Researcher: The target is a thioredoxin domain-containing protein from Cytophagales.

Target sequence: MKKILFVLALLIGSFATQAQNFKTIKLADLEKIMEPKDDKIYVVNFWATWCRPCIKELPYFERLQKKYADKNVKVILLAVEDAEQKVKIFIKKKKIQSQVYLLTGAKVDKWVPKVDKDWDGAIPVTLFIDGKTKKREFHMGDLTEADLNKKVESIVKQTK

Starting binder: SERKRRLEKRFAKAYKLMQKDQRELYKKYGGKVTSKEYLEKLRSAEVGEFVKEYGDFFENFFKNFEELITPERFLKFQKAYGELFDKAEKALD

Modelled complex:
């Protein structure tokens, strides 16, 4: 009884430390995120572990998710990465709490234009989607925390 | 360290110049120009501040002159450039 409970506790602990906020997705899942069926405001940041400007702004998105949790805002950190294990290790080490997706099974040249026709593929970029109005805004390049917050605040005000 | 901070500052500046040049060319020619044509346009006085400063790395990466400049090519370039910065930063240890 005690030995079995100890082993189960260790196994449960191991599963609890897995990146539960991490999921691989396909292009169809990205398309659903971009055309949401609810009234949430989605903030989709495209990043990679090798992209230093992306990594520098990740704390801004983490604080944003906390700030707007009660205001129907969902932050998604979409990794543009070949190495799934690098992403998992990174989000564990940095204690990332926001939802992390890794897009698999689609060529960059195929899915990048579906996000925005003018996107050259460079990261970071941030896609803002108002689920209620279906309006999209696409930002190429990094953001200051102030500008990120202003953008989301503007969308929240427009949706009311 | 201070040397690592100066290196990071230079990388951030180069990164912004790269994005500016890429965005301007991609807006005009995206997916329609070869690496050769892209290099020629970047060397103009109106565009190519990144190439002026980091030309050898940039040209060596785009040495396949017949390949089209696409988002996949730019993303791979951006990755390679970021990895070069990581190596340079490690060398300061």
């Amino acid at each position: 009884m005690k030995k079995i409970l100890f082993v189960l506790a260790l196994l449960i602990g191991s599963f609890a430390t897995q990146a539960q906020n991490f999921k691989t997705i396909k292009l169809a899942d990205l398309e659903k995120i971009m055309e949401p069926k609810d009234d949430k405001i989605y903030v989709v940041n495209f990043w990679a572990t090798w992209c230093r400007p992306c990594i520098k702004e990740l704390p801004y998105f983490e604080r944003l998710q906390k700030k707007y949790a009660d205001k129907n805002v969902k932050v998604i950190l979409l990794a543009v990465e070949d190495a799934e294990q690098k992403v998992k290790i990174f989000i564990k080490k940095k204690k990332i709490q926001s939802q992390v997706y890794l897009l698999t099974g689609a060529k960059v040249d195929k899915w990048v234009p579906k996000v925005d026709k003018d996107w050259d593929g460079a990261i970071p970029v941030t896609l803002f989607i108002d689920g209620k109005t279906k309006k999209r805004e696409f930002h190429m390049g990094d953001l200051t925390e102030a500008d990120l917050n202003k953008k989301v605040e503007s969308i929240v005000k427009q949706t009311k | 360290s201070e040397r690592k901070r100066r290196l990071e500052k230079r990388f951030a500046k180069a990164y912004k110049l790269m994005q500016k040049d890429q965005r301007e060319l991609y807006k005009k020619y995206g997916g329609k120009v070869t690496s050769k044509e892209y290099l020629e346009k970047l060397r103009s006085a109106e565009v190519g501040e990144f190439v002026k400063e980091y030309g050898d790395f940039f040209e060596n990466f785009f040495k396949n002159f017949e390949e089209l400049i696409t988002p996949e090519r730019f993303l791979k370039f951006q990755k390679a450039y970021g990895e070069l910065f990581d190596k340079a930063e490690k060398a300061l240890d």

Modeller: Every structure and binding outcome here is computed from models of the complex, not measured.

Researcher: What does the first trial, F85I/E89D, do to target engagement?

Modeller: Predicted engagement is much weaker. In the binder's fourth helix, Phe85 packs against target Arg52 and Glu89 forms a salt bridge with it. Ile85 and Asp89 keep both interactions, so the contacts don't explain the drop.

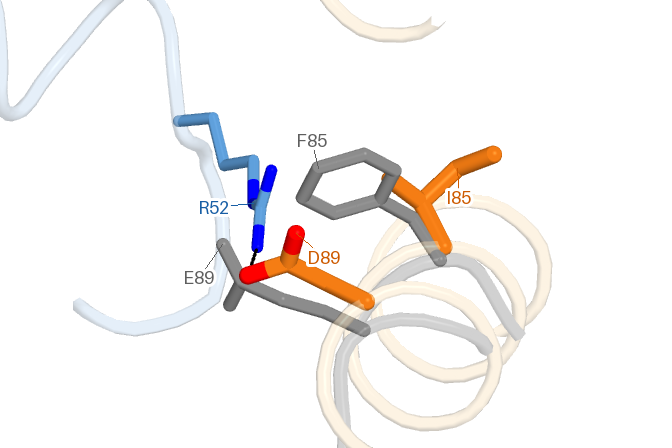
F85I/E89D beside target Arg52, with old side chains gray, new ones orange and target residues blue. Only one of the repeated predictions is pictured each time, with dashes for its possible hydrogen bonds; the text follows the consensus of the predictions, so the two can differ.

Researcher: With E8T/Q78I, does the binder hold on any differently?

Modeller: It is predicted to lose much of its hold, with no reliable pose. Binder Glu8, in the first helix, pairs with target Lys56. Gln78, in the fourth, lies against target Trp50, Ala122 and Ile123 and hydrogen-bonds to Ile123's backbone. Threonine lacks the charge, and isoleucine's side chain cannot hydrogen-bond.

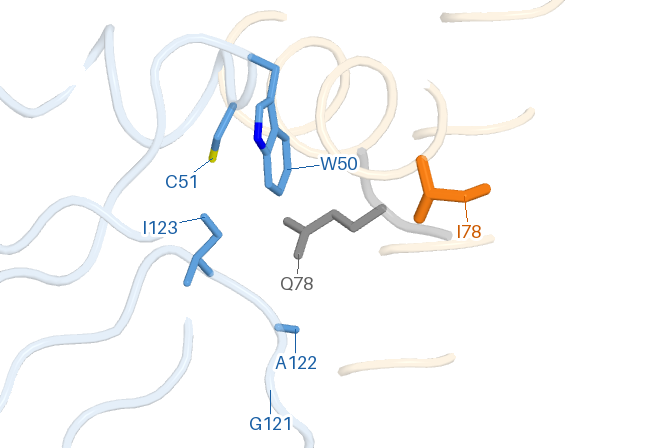
Q78I overlaid on the earlier pose, near target Trp50, Ala122 and Ile123.

Researcher: Does P71Y/K79V gain affinity?

Modeller: No, predicted affinity falls sharply, and the placement becomes uncertain. In the fourth helix, Pro71 nestles against target Val112 and Asp120, while Lys79 rests on target Trp50. Tyrosine may be too bulky, and valine too short.

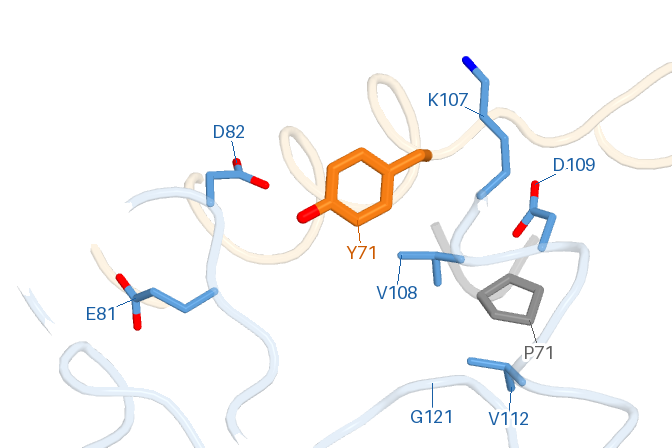
P71Y overlaid on the earlier pose, near target Val108, Asp109 and Val112.

Researcher: Would F11V/P71N be an upgrade?

Modeller: No, a large predicted downgrade, without a dependable pose. Binder Phe11, in the first helix, has no steady target contact, though shrinking it could affect the fold. Asparagine replaces Pro71's rigid, nonpolar ring, which may weaken packing against target Val112.

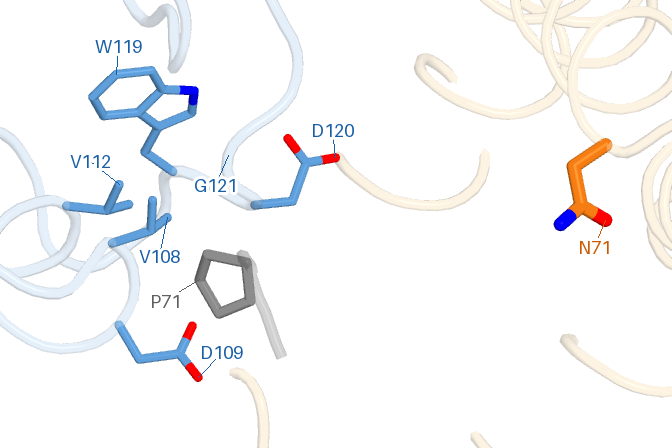
P71N overlaid on the earlier pose, near target Val112 and Asp120.

Researcher: Can I order E72Q/E89G without losing binding?

Modeller: No, binding is expected to drop steeply, and the model cannot settle on a pose. Binder Glu72 touches target Val108 and hydrogen-bonds through its backbone to Asp109. Glutamine removes a like charge near that aspartate, but Gly89 gives up the salt bridge to target Arg52 and may loosen the helix.

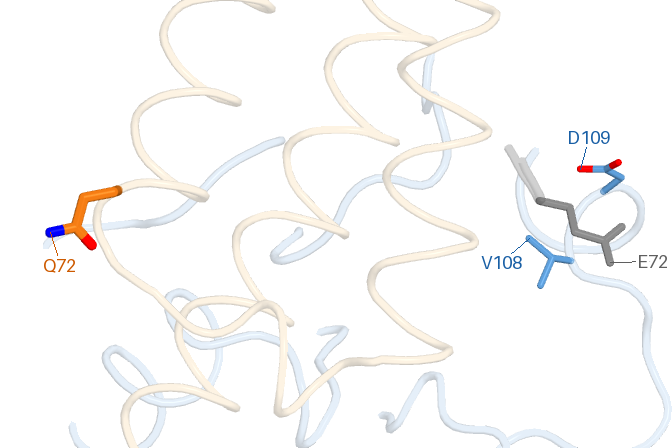
E72Q overlaid on the earlier pose, near target Val108 and Asp109.

Researcher: What do you predict for P71I/L75S?

Modeller: Probably much weaker engagement, with no trustworthy pose. Binder Leu75, a turn beyond Pro71, fills a hydrophobic patch formed by target Trp50, Val80, Val108 and Ile123. Small, polar serine would leave it poorly covered, though losing the proline may also matter.

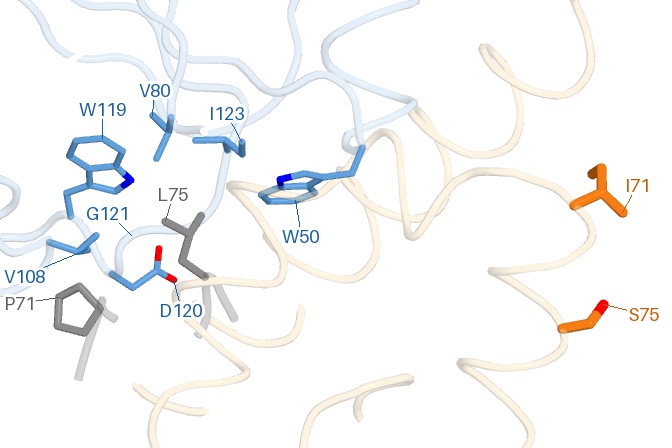
P71I/L75S overlaid on the earlier pose, near target Trp50, Val80, Val108 and Ile123.

Researcher: Does Q22E/R23Q alter the binder's hold?

Modeller: Yes, the modelled hold is far weaker and the pose unresolved. In the first helix, Gln22 grazes target Asp120 and Arg23 leans on target Met140. Adding a negative charge and removing a positive one plausibly makes that aspartate a less welcome neighbour.

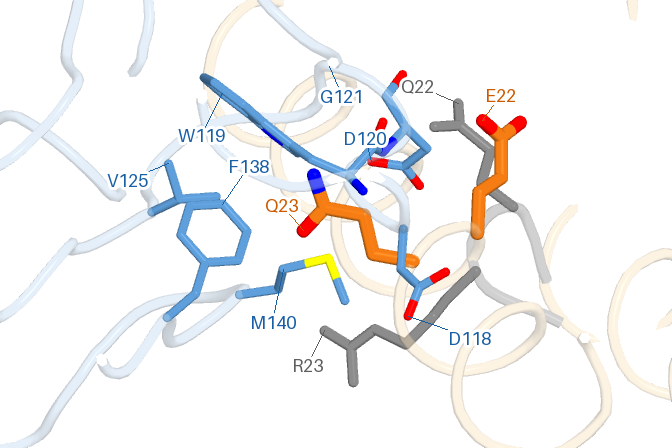
Q22E/R23Q overlaid on the earlier pose, near target Asp120 and Met140.

Researcher: Is T70H/K79L a gain in affinity?

Modeller: No, computed affinity is much lower, with no clear placement. Binder Thr70, in the loop before the fourth helix, hydrogen-bonds to target Asp109, and histidine may not match its geometry. Leucine stays greasy beside target Trp50 but lacks Lys79's reach and charge.

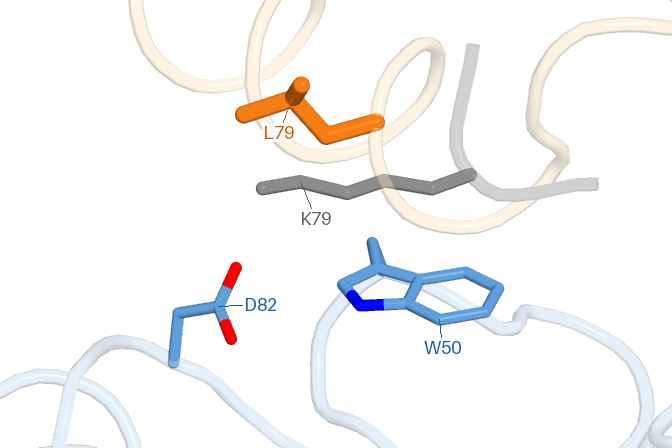
K79L overlaid on the earlier pose, near target Trp50 and Asp82.

Researcher: Suppose someone swaps in Y26N/L75N. An upgrade?

Modeller: No, a major predicted downgrade, leaving the pose in doubt. Tyr26, in the binder's first helix, lies along target Asp118, Trp119 and Asp120. Asparagine offers less surface there, and in place of Leu75 it presents a polar amide to the hydrophobic patch.

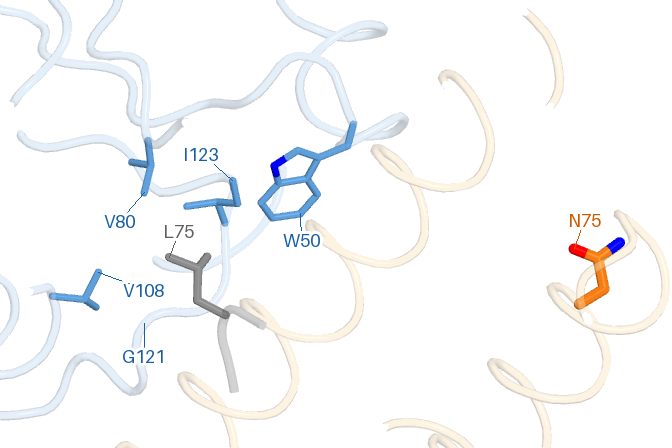
L75N overlaid on the earlier pose, near target Trp50, Val80, Val108 and Ile123.

Researcher: Is K79V/E89Q safe to order?

Modeller: No, predicted binding falls a long way, and no pose is convincing. Valine shortens the binder's reach toward target Trp50, while glutamine keeps Glu89's size but loses the charge that pairs with target Arg52. Either could be responsible.

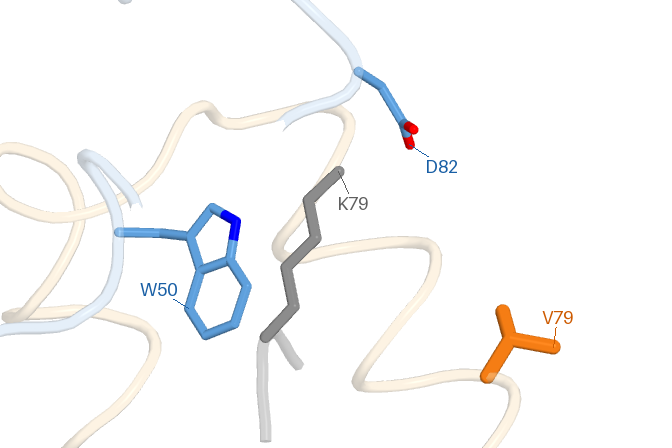
K79V overlaid on the earlier pose, near target Trp50 and Asp82.

Researcher: How does Y15E/R23I affect engagement?

Modeller: It is probably far weaker, with the binder's position uncertain. Tyr15, in the first helix, only brushes target Ile123, and glutamate would put a charge near that nonpolar residue. Isoleucine could suit target Met140, but sacrifices Arg23's length and positive charge.

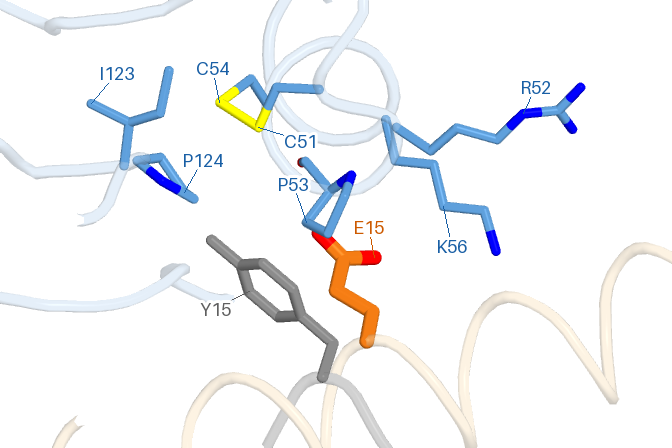
Y15E overlaid on the earlier pose, near target Pro53, Ile123 and Pro124.

Researcher: If we swap in G82A/F85H, does the hold differ?

Modeller: Yes, it is predicted to hold on better, so this replaces the starting binder as the best design so far. His85 packs against target Arg52 as phenylalanine did, and adds a hydrogen bond to it. Ala82, like glycine, only skims target Trp50, but may steady the fourth helix. Elsewhere, binder Phe74 gains contact with target Asp120, and Tyr26 loses target Trp119. The two changes can't be credited separately.

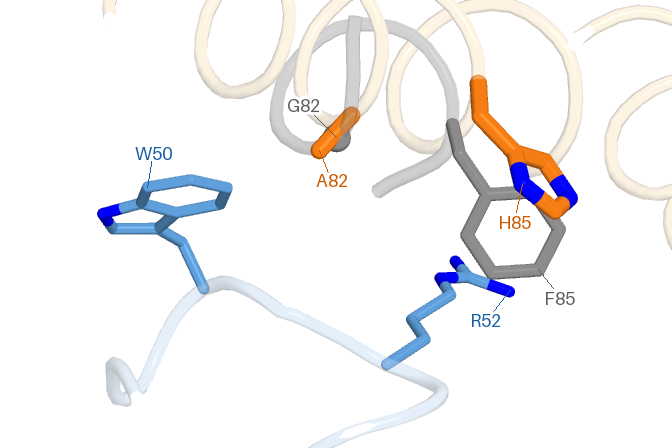
G82A/F85H beside target Trp50 and Arg52.

Researcher: On that background, does Y26R/E40D gain affinity?

Modeller: Yes, predicted affinity improves, and both changes carry forward. Arg26 lies against target Asp120 as tyrosine did, and its positive charge may suit that acidic loop. Position 40, in the binder's second helix, has no steady target contact before or after. Binder Gln19 gains a hydrogen bond to Asp120, Gln22 loses touch with it, and Leu75 picks up target Gly121. Neither change is tested alone.

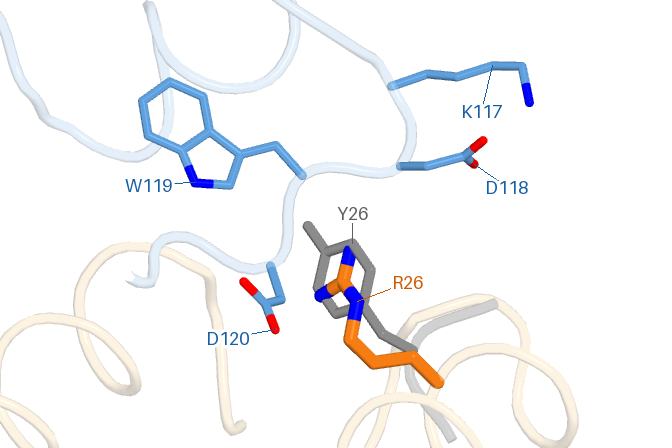
Y26R beside target Asp118, Trp119 and Asp120.

Researcher: Would adding E66D/K76E be an upgrade?

Modeller: More of a wash in the predictions, so the best design so far stays. Neither binder position, 66 in a loop or 76 in the fourth helix, steadily contacts the target with either side chain. That may be why even a charge reversal is tolerated.

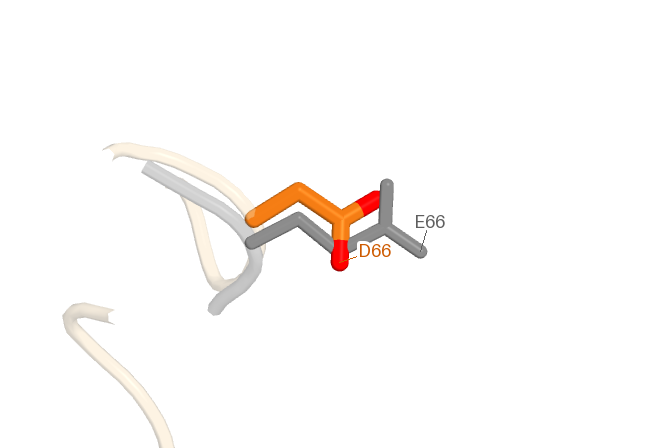
E66D, with no target residue close enough to draw.

Researcher: Can I order Q19N/E72H without worrying about binding?

Modeller: No, expected binding is far below the best design so far. In the first helix, the shorter Asn19 loses Gln19's hydrogen bond to target Asp120 and merely grazes that residue and Ala122. His72 keeps the contacts with target Val108 and Asp109 and removes the like charge. Binder Ala82 settles against target Trp50, but His85 loses its hydrogen bond to target Arg52. The lost bonds may outweigh the gains.

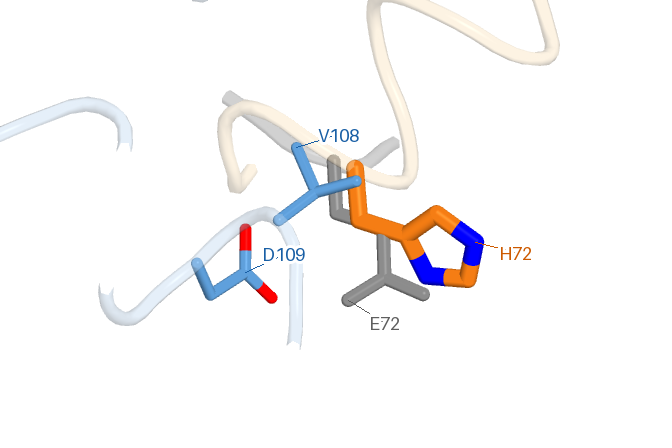
E72H beside target Val108 and Asp109.

Researcher: What is the prediction for Q78L/D86Q?

Modeller: Probably much weaker engagement than the best design so far, with no credible pose. Leucine cannot make Gln78's hydrogen bond to the backbone of target Ile123, and glutamine cannot reproduce the salt bridge from Asp86, further along the fourth helix, to target Arg52.

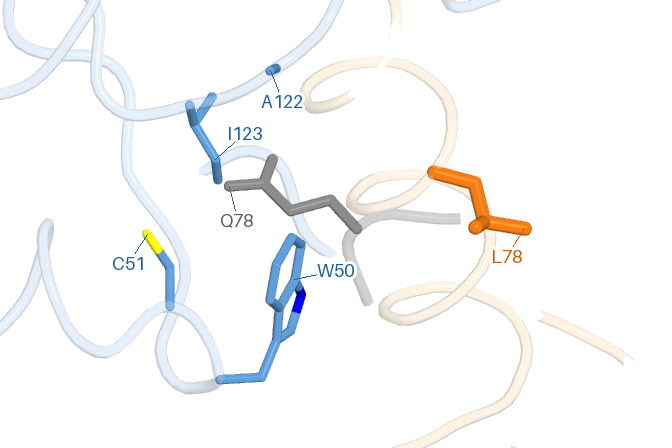
Q78L overlaid on the earlier pose, near target Trp50, Ala122 and Ile123.

Researcher: Which design is best overall?

Modeller: The one carrying Y26R/E40D/G82A/F85H. Its predicted binding is far better than the starting binder's, and its interface is modelled with confidence.

Final sequence: SERKRRLEKRFAKAYKLMQKDQRELRKKYGGKVTSKEYLDKLRSAEVGEFVKEYGDFFENFFKNFEELITPERFLKFQKAYAELHDKAEKALD

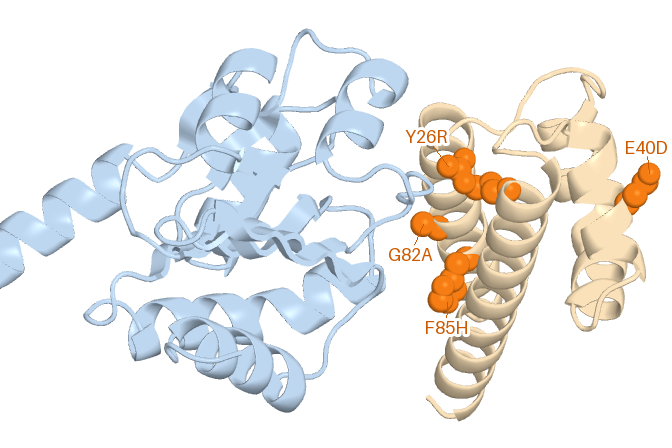
The final complex, with the target pale blue, the binder pale orange and side chains that differ from the start as orange spheres.

Researcher: What does this target want from a binder?

Modeller: The predictions favor a fourth helix with hydrophobic Leu75 against target Trp50, Val108 and Ile123, compact Pro71 against Val112, and long Lys79 over Trp50. They favor polar partners too: binder Gln78 for the target's Ile123 backbone, Thr70 for its Asp109, and His85 with acidic Asp86 and Glu89 for its Arg52.

Around target Asp120, they favor long polar or positive side chains from the first helix. In the final model, binder Gln19 hydrogen-bonds to it, Arg23 forms a salt bridge with it, and Arg26 rests against it.

They argue against polar residues at binder position 75, nonpolar ones at 78, replacing Pro71 or Lys79, shortening Gln19, and removing the charges facing target Arg52 and Asp120. Replacing binder Glu72 brings no gain in either pairing, despite its like-charged neighbour. Because every trial combines two changes, these single-position preferences remain inferences.